The target is a Velvet domain-containing protein from Tremellomycetes.

Target sequence: MVNPSSHVPQNFIRTYRITSIQQPLRSAAFEKAYLSRLPLSPPLIIQLDCWDAQGEQIIPYDELPFLVCHLSLETPNGQDAAIVTSPDSEPVSMLYGTLVATPIEMDDQTGAQGVYFVFPDVSVRYVGRFRLKVLLMRITGGPAVHVCVTRTFEIVHTKDYVAPPITALTRHFDSQGIIRFGLPRYY

Starting minibinder sequence: NRKAVREISEATVKYARKLVLGEPAEKAKEELRQAILKNGFSEEDFELAKALVLNFHKRFAGYSKDFRLQMLQPVGIAIAMEVLLANQ

A model of the two together, with the target as the first chain:
């Protein structure tokens, strides 16, 4: 059987890790208001770390085009919350927005280059307390390369929502001109 | 070779999108073939790209339509890169 991918990994013994370096605190439930939906704030930012067979930290430039991160939603105790079932309606997805991200090379606050997955446009449909589950996956398939889960954040009714302050990290990444965070111009 | 990656990727996305949506895909498949040939690659490279699109479609068939649609752009880039790498 012919392998559909001709890409041969440069190093079978590379180790990958994802960590959340910024996690959401709150947002407002959008329910059916798709056009006025508010994203999770602050936006989730995931860092990729990779080590070669000798344990040296590297940027795996050759593999970056084949990696993605995918978001799903959990309750605070780790049960799947991605689909809401109601007896009065068809099942609906709890998460909306851009849920798949590719690696982006950006500079951290010290000026060192790193690899990140940034999720500036993620909204949650209904009120509750949740965690994001983040899966690092190869486009070629297979099991998740690594998984991380955020701390609990809260989704409130629009009438109760107060946006957290924009973080210095969000401003820093926004200033690099690669990711669109949708920040107000007076920050 | 940024032009080749862009053109092959865009055509790949169009073909893969038709498959995800269950729409007739023959025109988009032919456009992918033409994008590959125009950029100096071969019929064998088109067969590789086609096989990779069909494998993506089969491998992720159990995922939601929204997920599969969001994967199209990364898949398009990856398949274009596979064509380039096969010719190094």
């Amino acid at each position: 059987m012919v392998n559909p991918s001709s890409h041969v990994p440069q190093n079978f013994i590379r180790t990958y890790r994802i960590t959340s370096i910024q996690q959401p605190l709150r947002s407002a439930a959008f329910e059916k208001a798709y056009l006025s939906r508010l994203p999770l704030s602050p936006p989730l930012i995931i860092q990729l770390d990779c080590w070669d067979a000798q344990g040296e930290q590297i940027i795996p430039y050759d593999e970056l085009p084949f990696l993605v991160c995918h978001l799903s939603l959990e309750t605070p105790n780790g049960q799947d919350a991605a689909i809401v079932t109601s007896p009065d309606s068809e099942p609906v997805s709890m998460l909306y927005g851009t849920l798949v991200a590719t690696p982006i090379e950006m500079d951290d606050q010290t000026g060192a280059q790193g690899v990140y997955f940034v999720f500036p446009d993620v909204s949650v449909r209904y009120v509750g307390r949740f965690r994001l589950k983040v899966l690092l996956m190869r486009i070629t398939g297979g099991p998740a390369v690594h998984v991380c889960v955020t701390r609990t954040f809260e989704i409130v009714h629009t009438k109760d929502y107060v946006a957290p302050p924009i973080t210095a990290l969000t401003r820093h990444f926004d200033s690099q001109g690669i990711i669109r965070f949708g920040l107000p111009r007076y920050y | 070779n940024r032009k080749a990656v862009r053109e092959i990727s865009e055509a790949t996305v169009k073909y893969a999108r038709k498959l995800v949506l269950g729409e007739p895909a023959e025109k988009a498949k032919e456009e992918l073939r033409q994008a590959i040939l125009k950029n100096g690659f071969s019929e064998e490279d088109f067969e590789l790209a086609k096989a990779l699109v069909l494998n993506f479609h089969k491998r992720f068939a159990g995922y939601s339509k929204d997920f599969r649609l969001q994967m199209l752009q990364p898949v398009g880039i990856a398949i274009a890169m596979e064509v380039l790498l096969a010719n190094q």

All structures and effects described here are computed predictions, and none has been confirmed by experiment.

For the Val75Phe mutant, we would expect binding to be far weaker than that of the starting design, which serves as the baseline. Val75, on helix 4 of the binder, only grazes target Ile139. Phenylalanine packs against that residue, but binder Gln70 loses its packing on target Leu99 and its hydrogen bond to the backbone of target Val100. The bulky ring may make its own contact at the expense of the fit nearby. Valine stays.

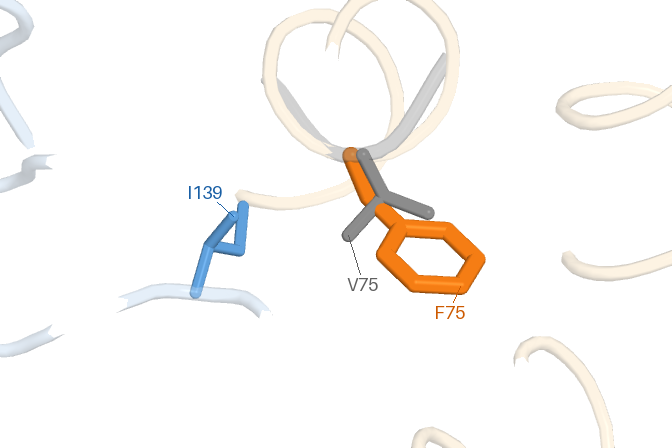
Val75Phe beside target Ile139, with the old side chain in gray, the new one in orange and the target residue in blue. Dashes in these pictures mark polar contacts in a single prediction; only those that persist from model to model count as bonds in the text.

Gln70Glu, also on helix 4, probably gives a much worse binder. In the baseline, Gln70 hydrogen bonds to the backbone of target Gly97, Leu99 and Val100 and packs against the latter two. The mutant cannot be placed reliably on the target. Glutamate has nearly the same shape, but it is charged and lacks the amide's ability to donate hydrogen bonds, which suggests that this stretch of backbone needs a neutral partner able both to donate and to accept.

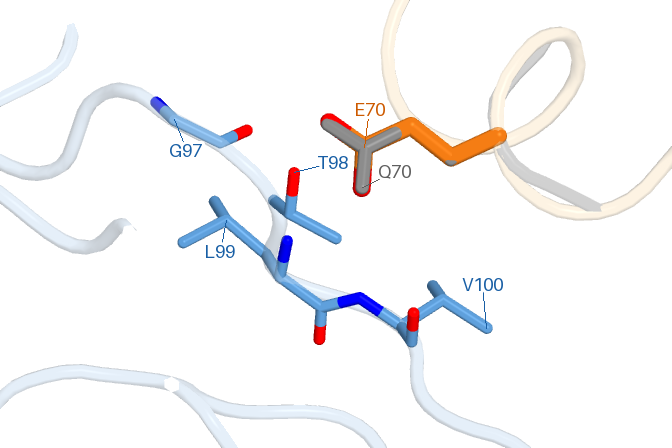
Gln70Glu, laid onto the baseline pose, with target Gly97, Thr98, Leu99 and Val100.

The complex formed by the target and the binder bearing Ala86His is likely about as tight as the baseline complex. Ala86, near the end of helix 4, brushes target Ser6, and histidine finds no lasting partner. Binder Glu82 also loses its hydrogen bonds to target Ser5, Ser6 and the backbone of His7. Since the outcome hardly changes, these bonds seem to contribute little, as is common where water competes for polar groups. The mutation is not kept.

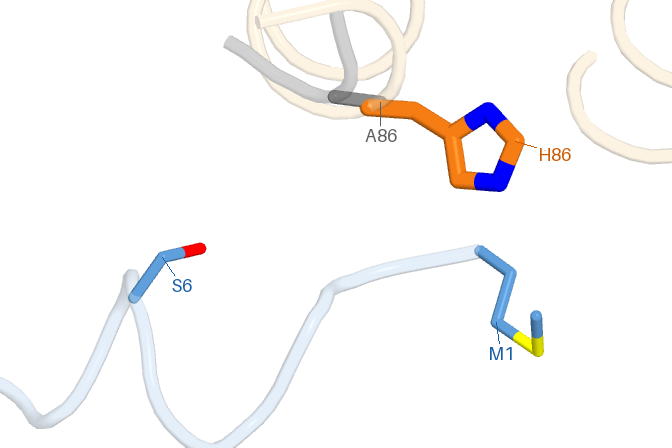
Ala86His with target Met1 and Ser6.

Phe60Ser probably impairs binding severely. Phe60 extends from binder helix 3 to rest against target Met137, whereas the serine mutant has no dependable bound arrangement. An aromatic ring offers methionine a broad nonpolar face. A small hydroxyl side chain cannot cover the same area, so the likely cause is the loss of a hydrophobic anchor.

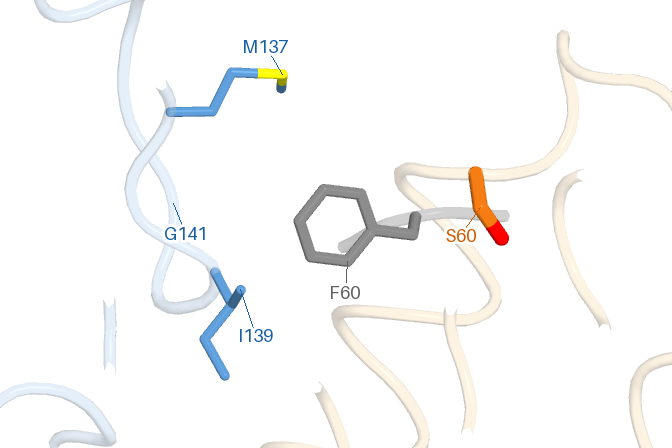
Phe60Ser with target Met137, Ile139 and Gly141.

With Pro74Ile, we would expect much weaker binding than with the baseline. Pro74 lies in binder helix 4 against target Val68 and Thr102, and once it is replaced the binder's position becomes uncertain. Proline is often unwelcome in a helix, but here its compact ring, or the bend it can introduce, may match the target surface in a way that branched isoleucine cannot. Proline is retained.

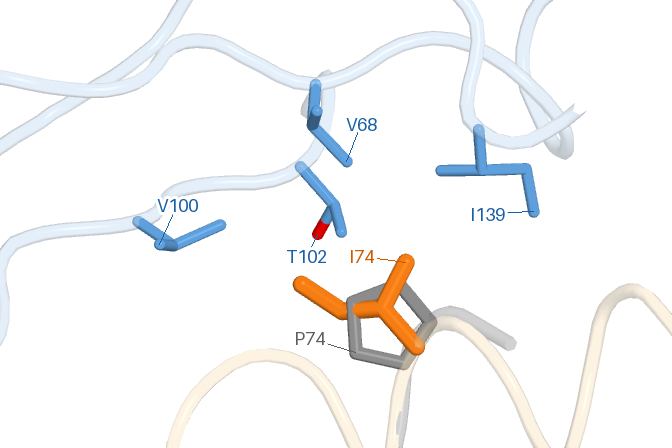
Pro74Ile with target Val68, Val100, Thr102 and Ile139.

The Ala78Gly mutant is probably a better binder. Ala78, on helix 4, packs against target Phe66 and Ile139, while glycine only skims these residues and target Pro65. Elsewhere, binder Phe60 gains contact with target Ile139 and Gly141, and binder Met71 also reaches Ile139, although binder Glu82 lets go of target Ser5 and His7. Removing the methyl group plausibly lets the larger nonpolar side chains settle closer, outweighing glycine's usual cost to a helix. Ala78Gly becomes the baseline.

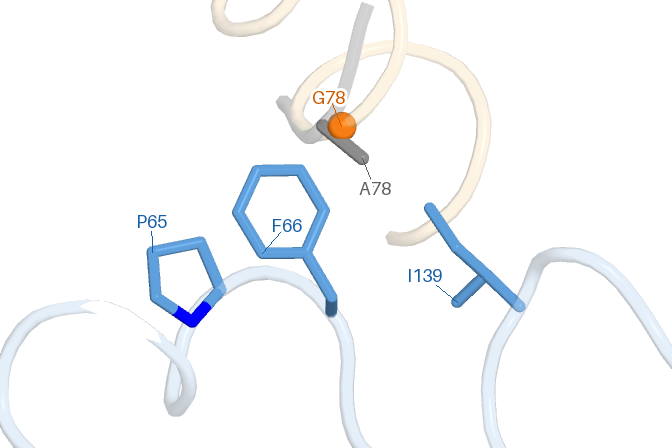
Ala78Gly with target Pro65, Phe66 and Ile139.

When Phe67Val is added to this baseline, the complex is likely far looser. Phe67, on binder helix 4, spans target His70 and Val100, but valine reaches only His70. Binder Met71 also loses its packing against target Val68 and Ile139. New contacts from binder Tyr63 and Val75 apparently do not compensate, so in this background the ring seems to support its neighbor's fit as well as its own.

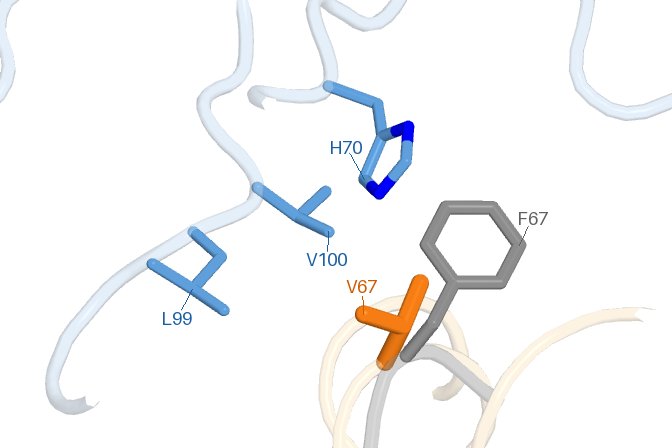
Phe67Val with target His70, Leu99 and Val100.

Val75Phe, now made alongside Gly78, probably impairs binding. As before, the ring turns a glancing contact with target Ile139 into full packing. This time binder Tyr63 gains contact with target Met137, while binder Glu82 comes away from target Phe66. Extra bulk at position 75 may hold the later part of helix 4 off the target, and the baseline keeps valine.

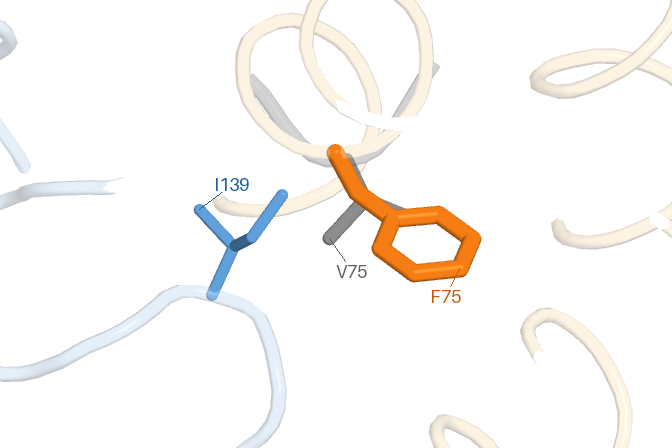
Val75Phe in the Gly78 background, with target Ile139.

For Glu82Asp, binding is expected to be far weaker than the baseline's. Glu82, on binder helix 4, hydrogen bonds to target Ser6 and lies against target Phe66. Aspartate keeps only the Phe66 contact, and packing is also lost between binder Met81 and target Phe66 and between binder Gln70 and target Thr98. Because the charge is unchanged, the missing methylene is the likely cause: it shortens the reach and may leave the carboxylate nearer a nonpolar surface.

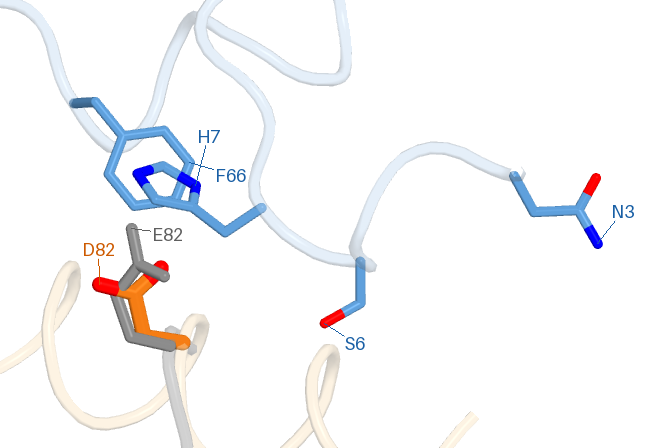
Glu82Asp with target Asn3, Ser6, His7 and Phe66.

Asn39His is probably a neutral change. The position belongs to binder helix 2, and neither side chain makes a persistent contact with the target. Binder Tyr63 picks up a contact with target Met137, without evident benefit. Such tolerance is reasonable for an exchange of polar residues away from the interface, and the baseline stays as it is.

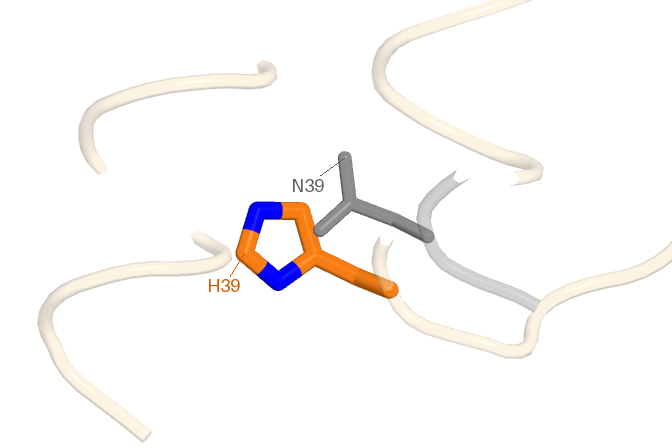
Asn39His, with no target residue near enough to be drawn.

The complex of the target with the Phe60Gln mutant is likely much looser than the baseline complex. Binder Phe60 now covers target Ile139, Thr140 and Gly141, whereas glutamine makes only faint contact with Ile139 and Gly141. Glutamine is longer than the serine tried earlier, yet both fare badly. Together they suggest that this target loop calls for a broad hydrophobic surface, which length alone does not supply.

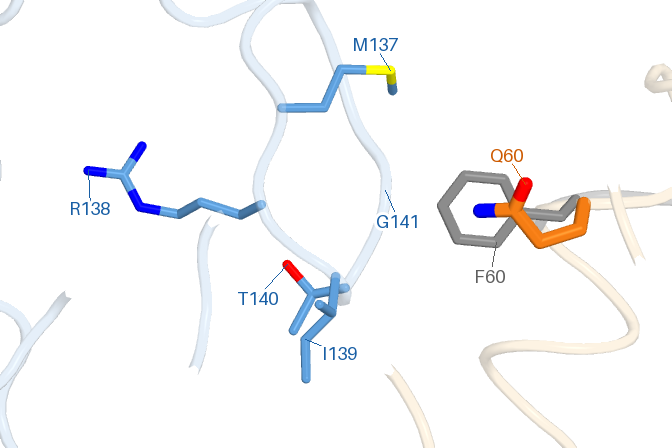
Phe60Gln with the target segment from Met137 to Gly141.

Met71Ile probably weakens binding greatly. From binder helix 4, Met71 touches target Val68, Val100 and Ile139, joining separate segments of the target chain. Isoleucine misses Val100, and binder Gln70 loses its contact with target Thr98, though binder Arg59, Tyr63 and Phe67 gain some packing. Both side chains are hydrophobic, so shape is the likely distinction: flexible methionine can extend where a shorter, β-branched residue cannot.

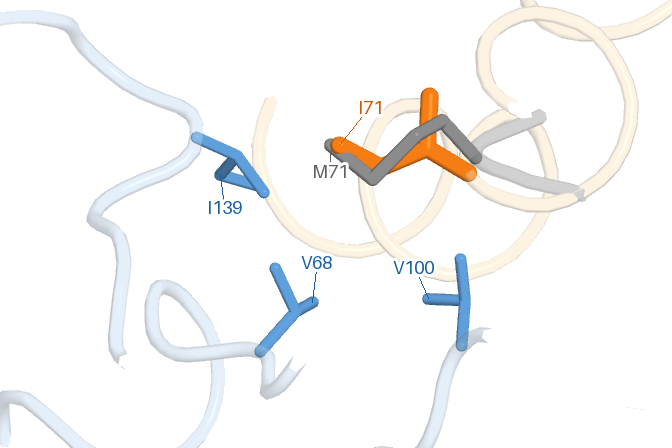
Met71Ile with target Val68, Val100 and Ile139.

For the Ile79Val mutant, we would expect stronger binding than for the baseline. Neither residue at this helix 4 position is in steady contact with the target, and the only gain is between binder Tyr63 and target Met137. That contact also appears with the neutral Asn39His, so the contacts do not explain the result. A small adjustment in the binder's own packing is one possibility. Ile79Val is carried forward, making the baseline Ala78Gly/Ile79Val.

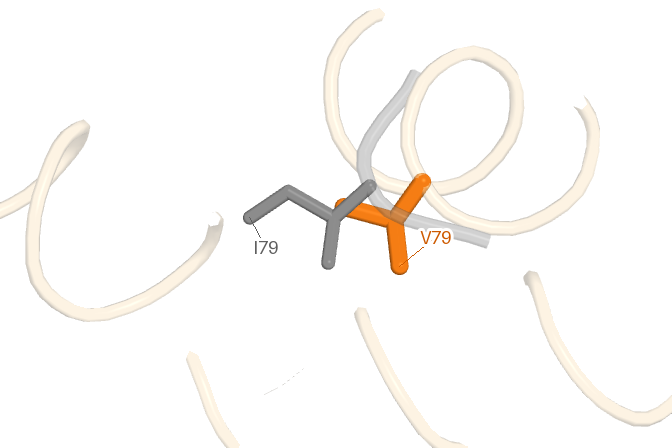
Ile79Val, with no target residue close enough to show.

Asn55Ser, on helix 3, probably makes a far worse binder. Asparagine lightly touches target Thr140, and serine has no stable contact. The surrounding residues rearrange: binder Phe56 meets target Ile139 and binder Arg59 hydrogen bonds to the backbone of target Thr140, while binder Phe60 and Tyr63 lose target Gly141 and Met137, respectively. The longer amide may help position helix 3 against this loop, a larger role than its light contact would imply.

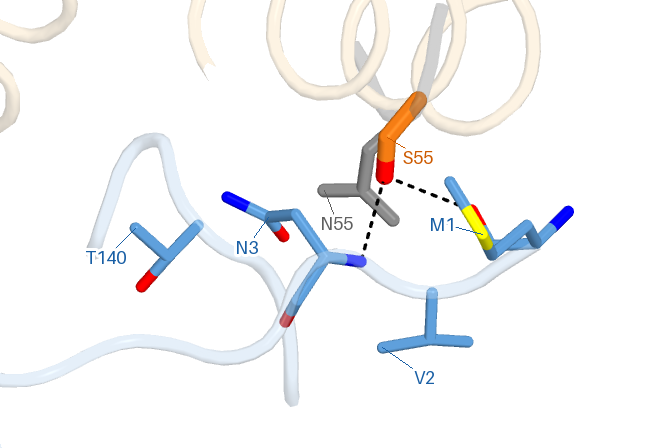
Asn55Ser with target Met1, Val2, Asn3 and Thr140.

With Phe67Val in the Ala78Gly/Ile79Val background, the complex is likely no tighter or looser than the baseline's. The binder shifts, and valine packs against target His70 and Leu99 where phenylalanine met His70 and Val100. Binder Arg59 forms hydrogen bonds to the backbone of target Arg138 and Ile139, perhaps offsetting packing lost by binder Phe60, Tyr63 and Met71. The same mutation is very costly before Ile79Val, so its effect depends on context. Phe67 is retained.

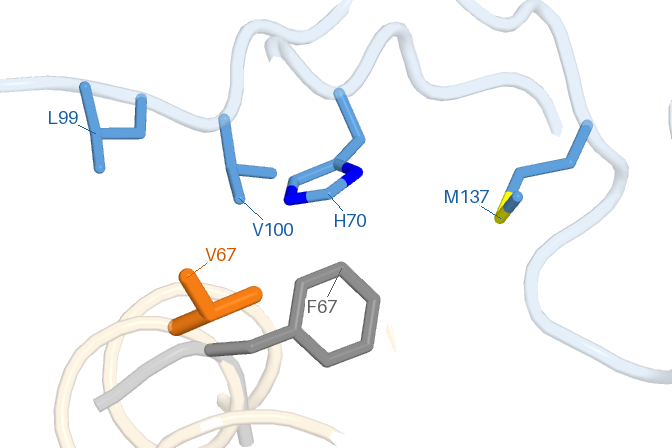
Phe67Val with target His70, Leu99, Val100 and Met137.

Val75Phe probably impairs binding sharply in this background. Phenylalanine again presses against target Ile139, binder Phe60 gains target Thr140, and binder Glu82 gains a hydrogen bond to target His7. No contact is lost, so the contacts alone do not account for the penalty. The poor outcome in three backgrounds nevertheless suggests that there is too little room here for an aromatic ring.

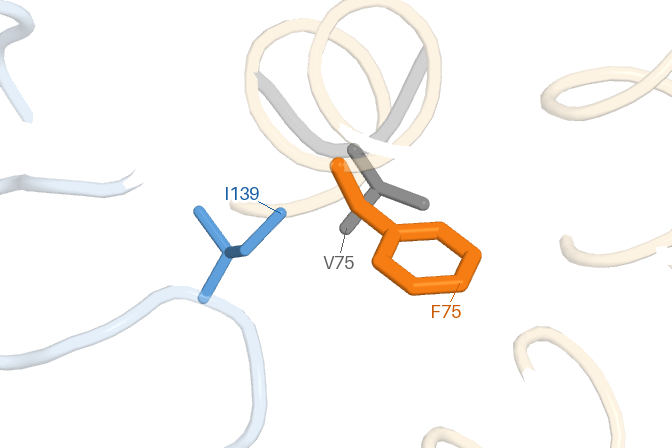
Val75Phe in the Gly78/Val79 background, with target Ile139.

For Glu82Phe, we would expect binding to be stronger than the baseline's. At this stage binder Glu82 rests against target Phe66 without a steady hydrogen bond to the target. Phenylalanine preserves that packing and extends to target Thr140. Taken with the aspartate mutant, this suggests that the position rewards reach and nonpolar surface more than negative charge, with one aromatic ring well suited to meet another. Glu82Phe joins the baseline.

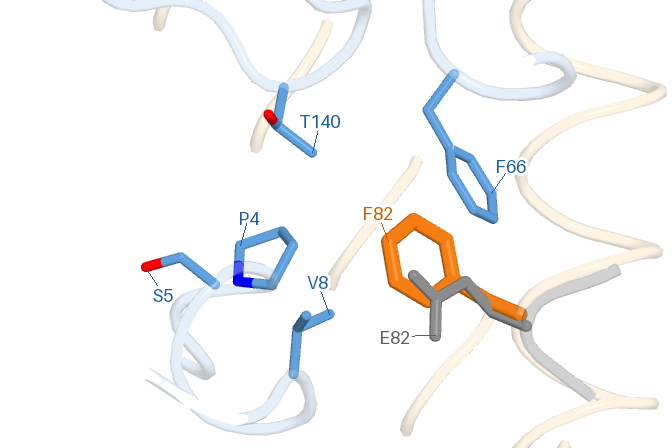
Glu82Phe with target Pro4, Ser5, Val8, Phe66 and Thr140.

Gly78Ala, which restores the starting residue, probably yields a worse binder. Alanine again packs against target Phe66 and Ile139, and binder Phe56 and Arg59 gain contacts. However, binder Asn55 loses the hydrogen bond it now makes to the backbone of target Thr140, and binder Phe60 parts from target Gly141. The exchange thus favors glycine in both directions, consistent with a methyl group that props the surfaces apart. Glycine stays.

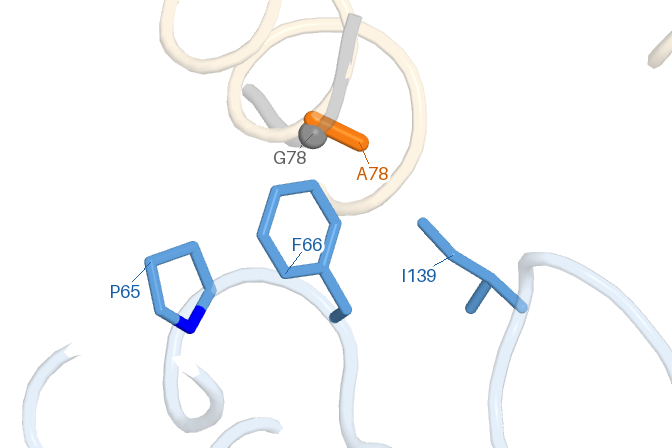
Gly78Ala with target Pro65, Phe66 and Ile139.

The best design of the series is Ala78Gly/Ile79Val/Glu82Phe. It is predicted to bind far better than the starting design, and its interface is modelled with confidence.

Final sequence: NRKAVREISEATVKYARKLVLGEPAEKAKEELRQAILKNGFSEEDFELAKALVLNFHKRFAGYSKDFRLQMLQPVGIGVAMFVLLANQ

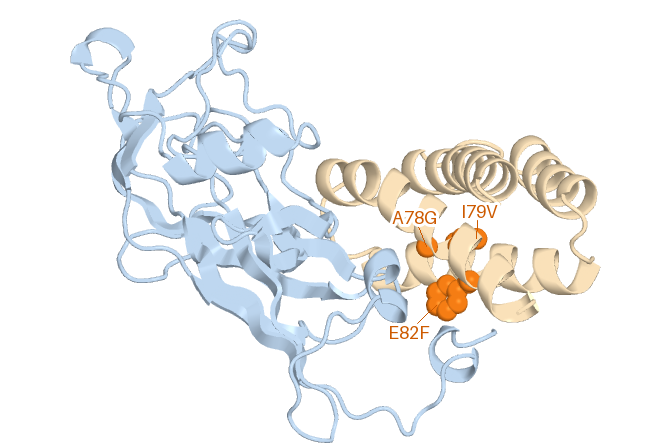
The whole final complex, with the target in pale blue, the binder in pale orange and the Ala78Gly/Ile79Val/Glu82Phe positions as orange spheres.

The predictions favor a largely hydrophobic binding face on helices 3 and 4, with neutral amides placed against the target backbone. Binder Gln70 supplies hydrogen bonds to target Gly97, Leu99 and Val100, and binder Asn55 does so to target Thr140. The favored packing comes from an aromatic ring at binder position 60 against target Met137, Ile139 and Gly141, a flexible methionine at 71 among target Val68, Val100 and Ile139, a compact proline at 74 against target Val68 and Thr102, and a phenylalanine at 82, which joins binder Met81 and Leu85 around target Phe66. Phenylalanine is also the safer choice at 67, where valine is tolerated in only one of two backgrounds.

Between these anchors, the predictions prefer the smaller of the binder residues tried: valine at 75, glycine at 78 and valine at 79. Histidine at 39 or 86 makes little difference. They disfavor a negative charge at 70, polar replacements at 60, isoleucine at 71 or 74, shorter side chains at 55 or 82, and added bulk at 75 or 78, even when that bulk makes a closer contact of its own.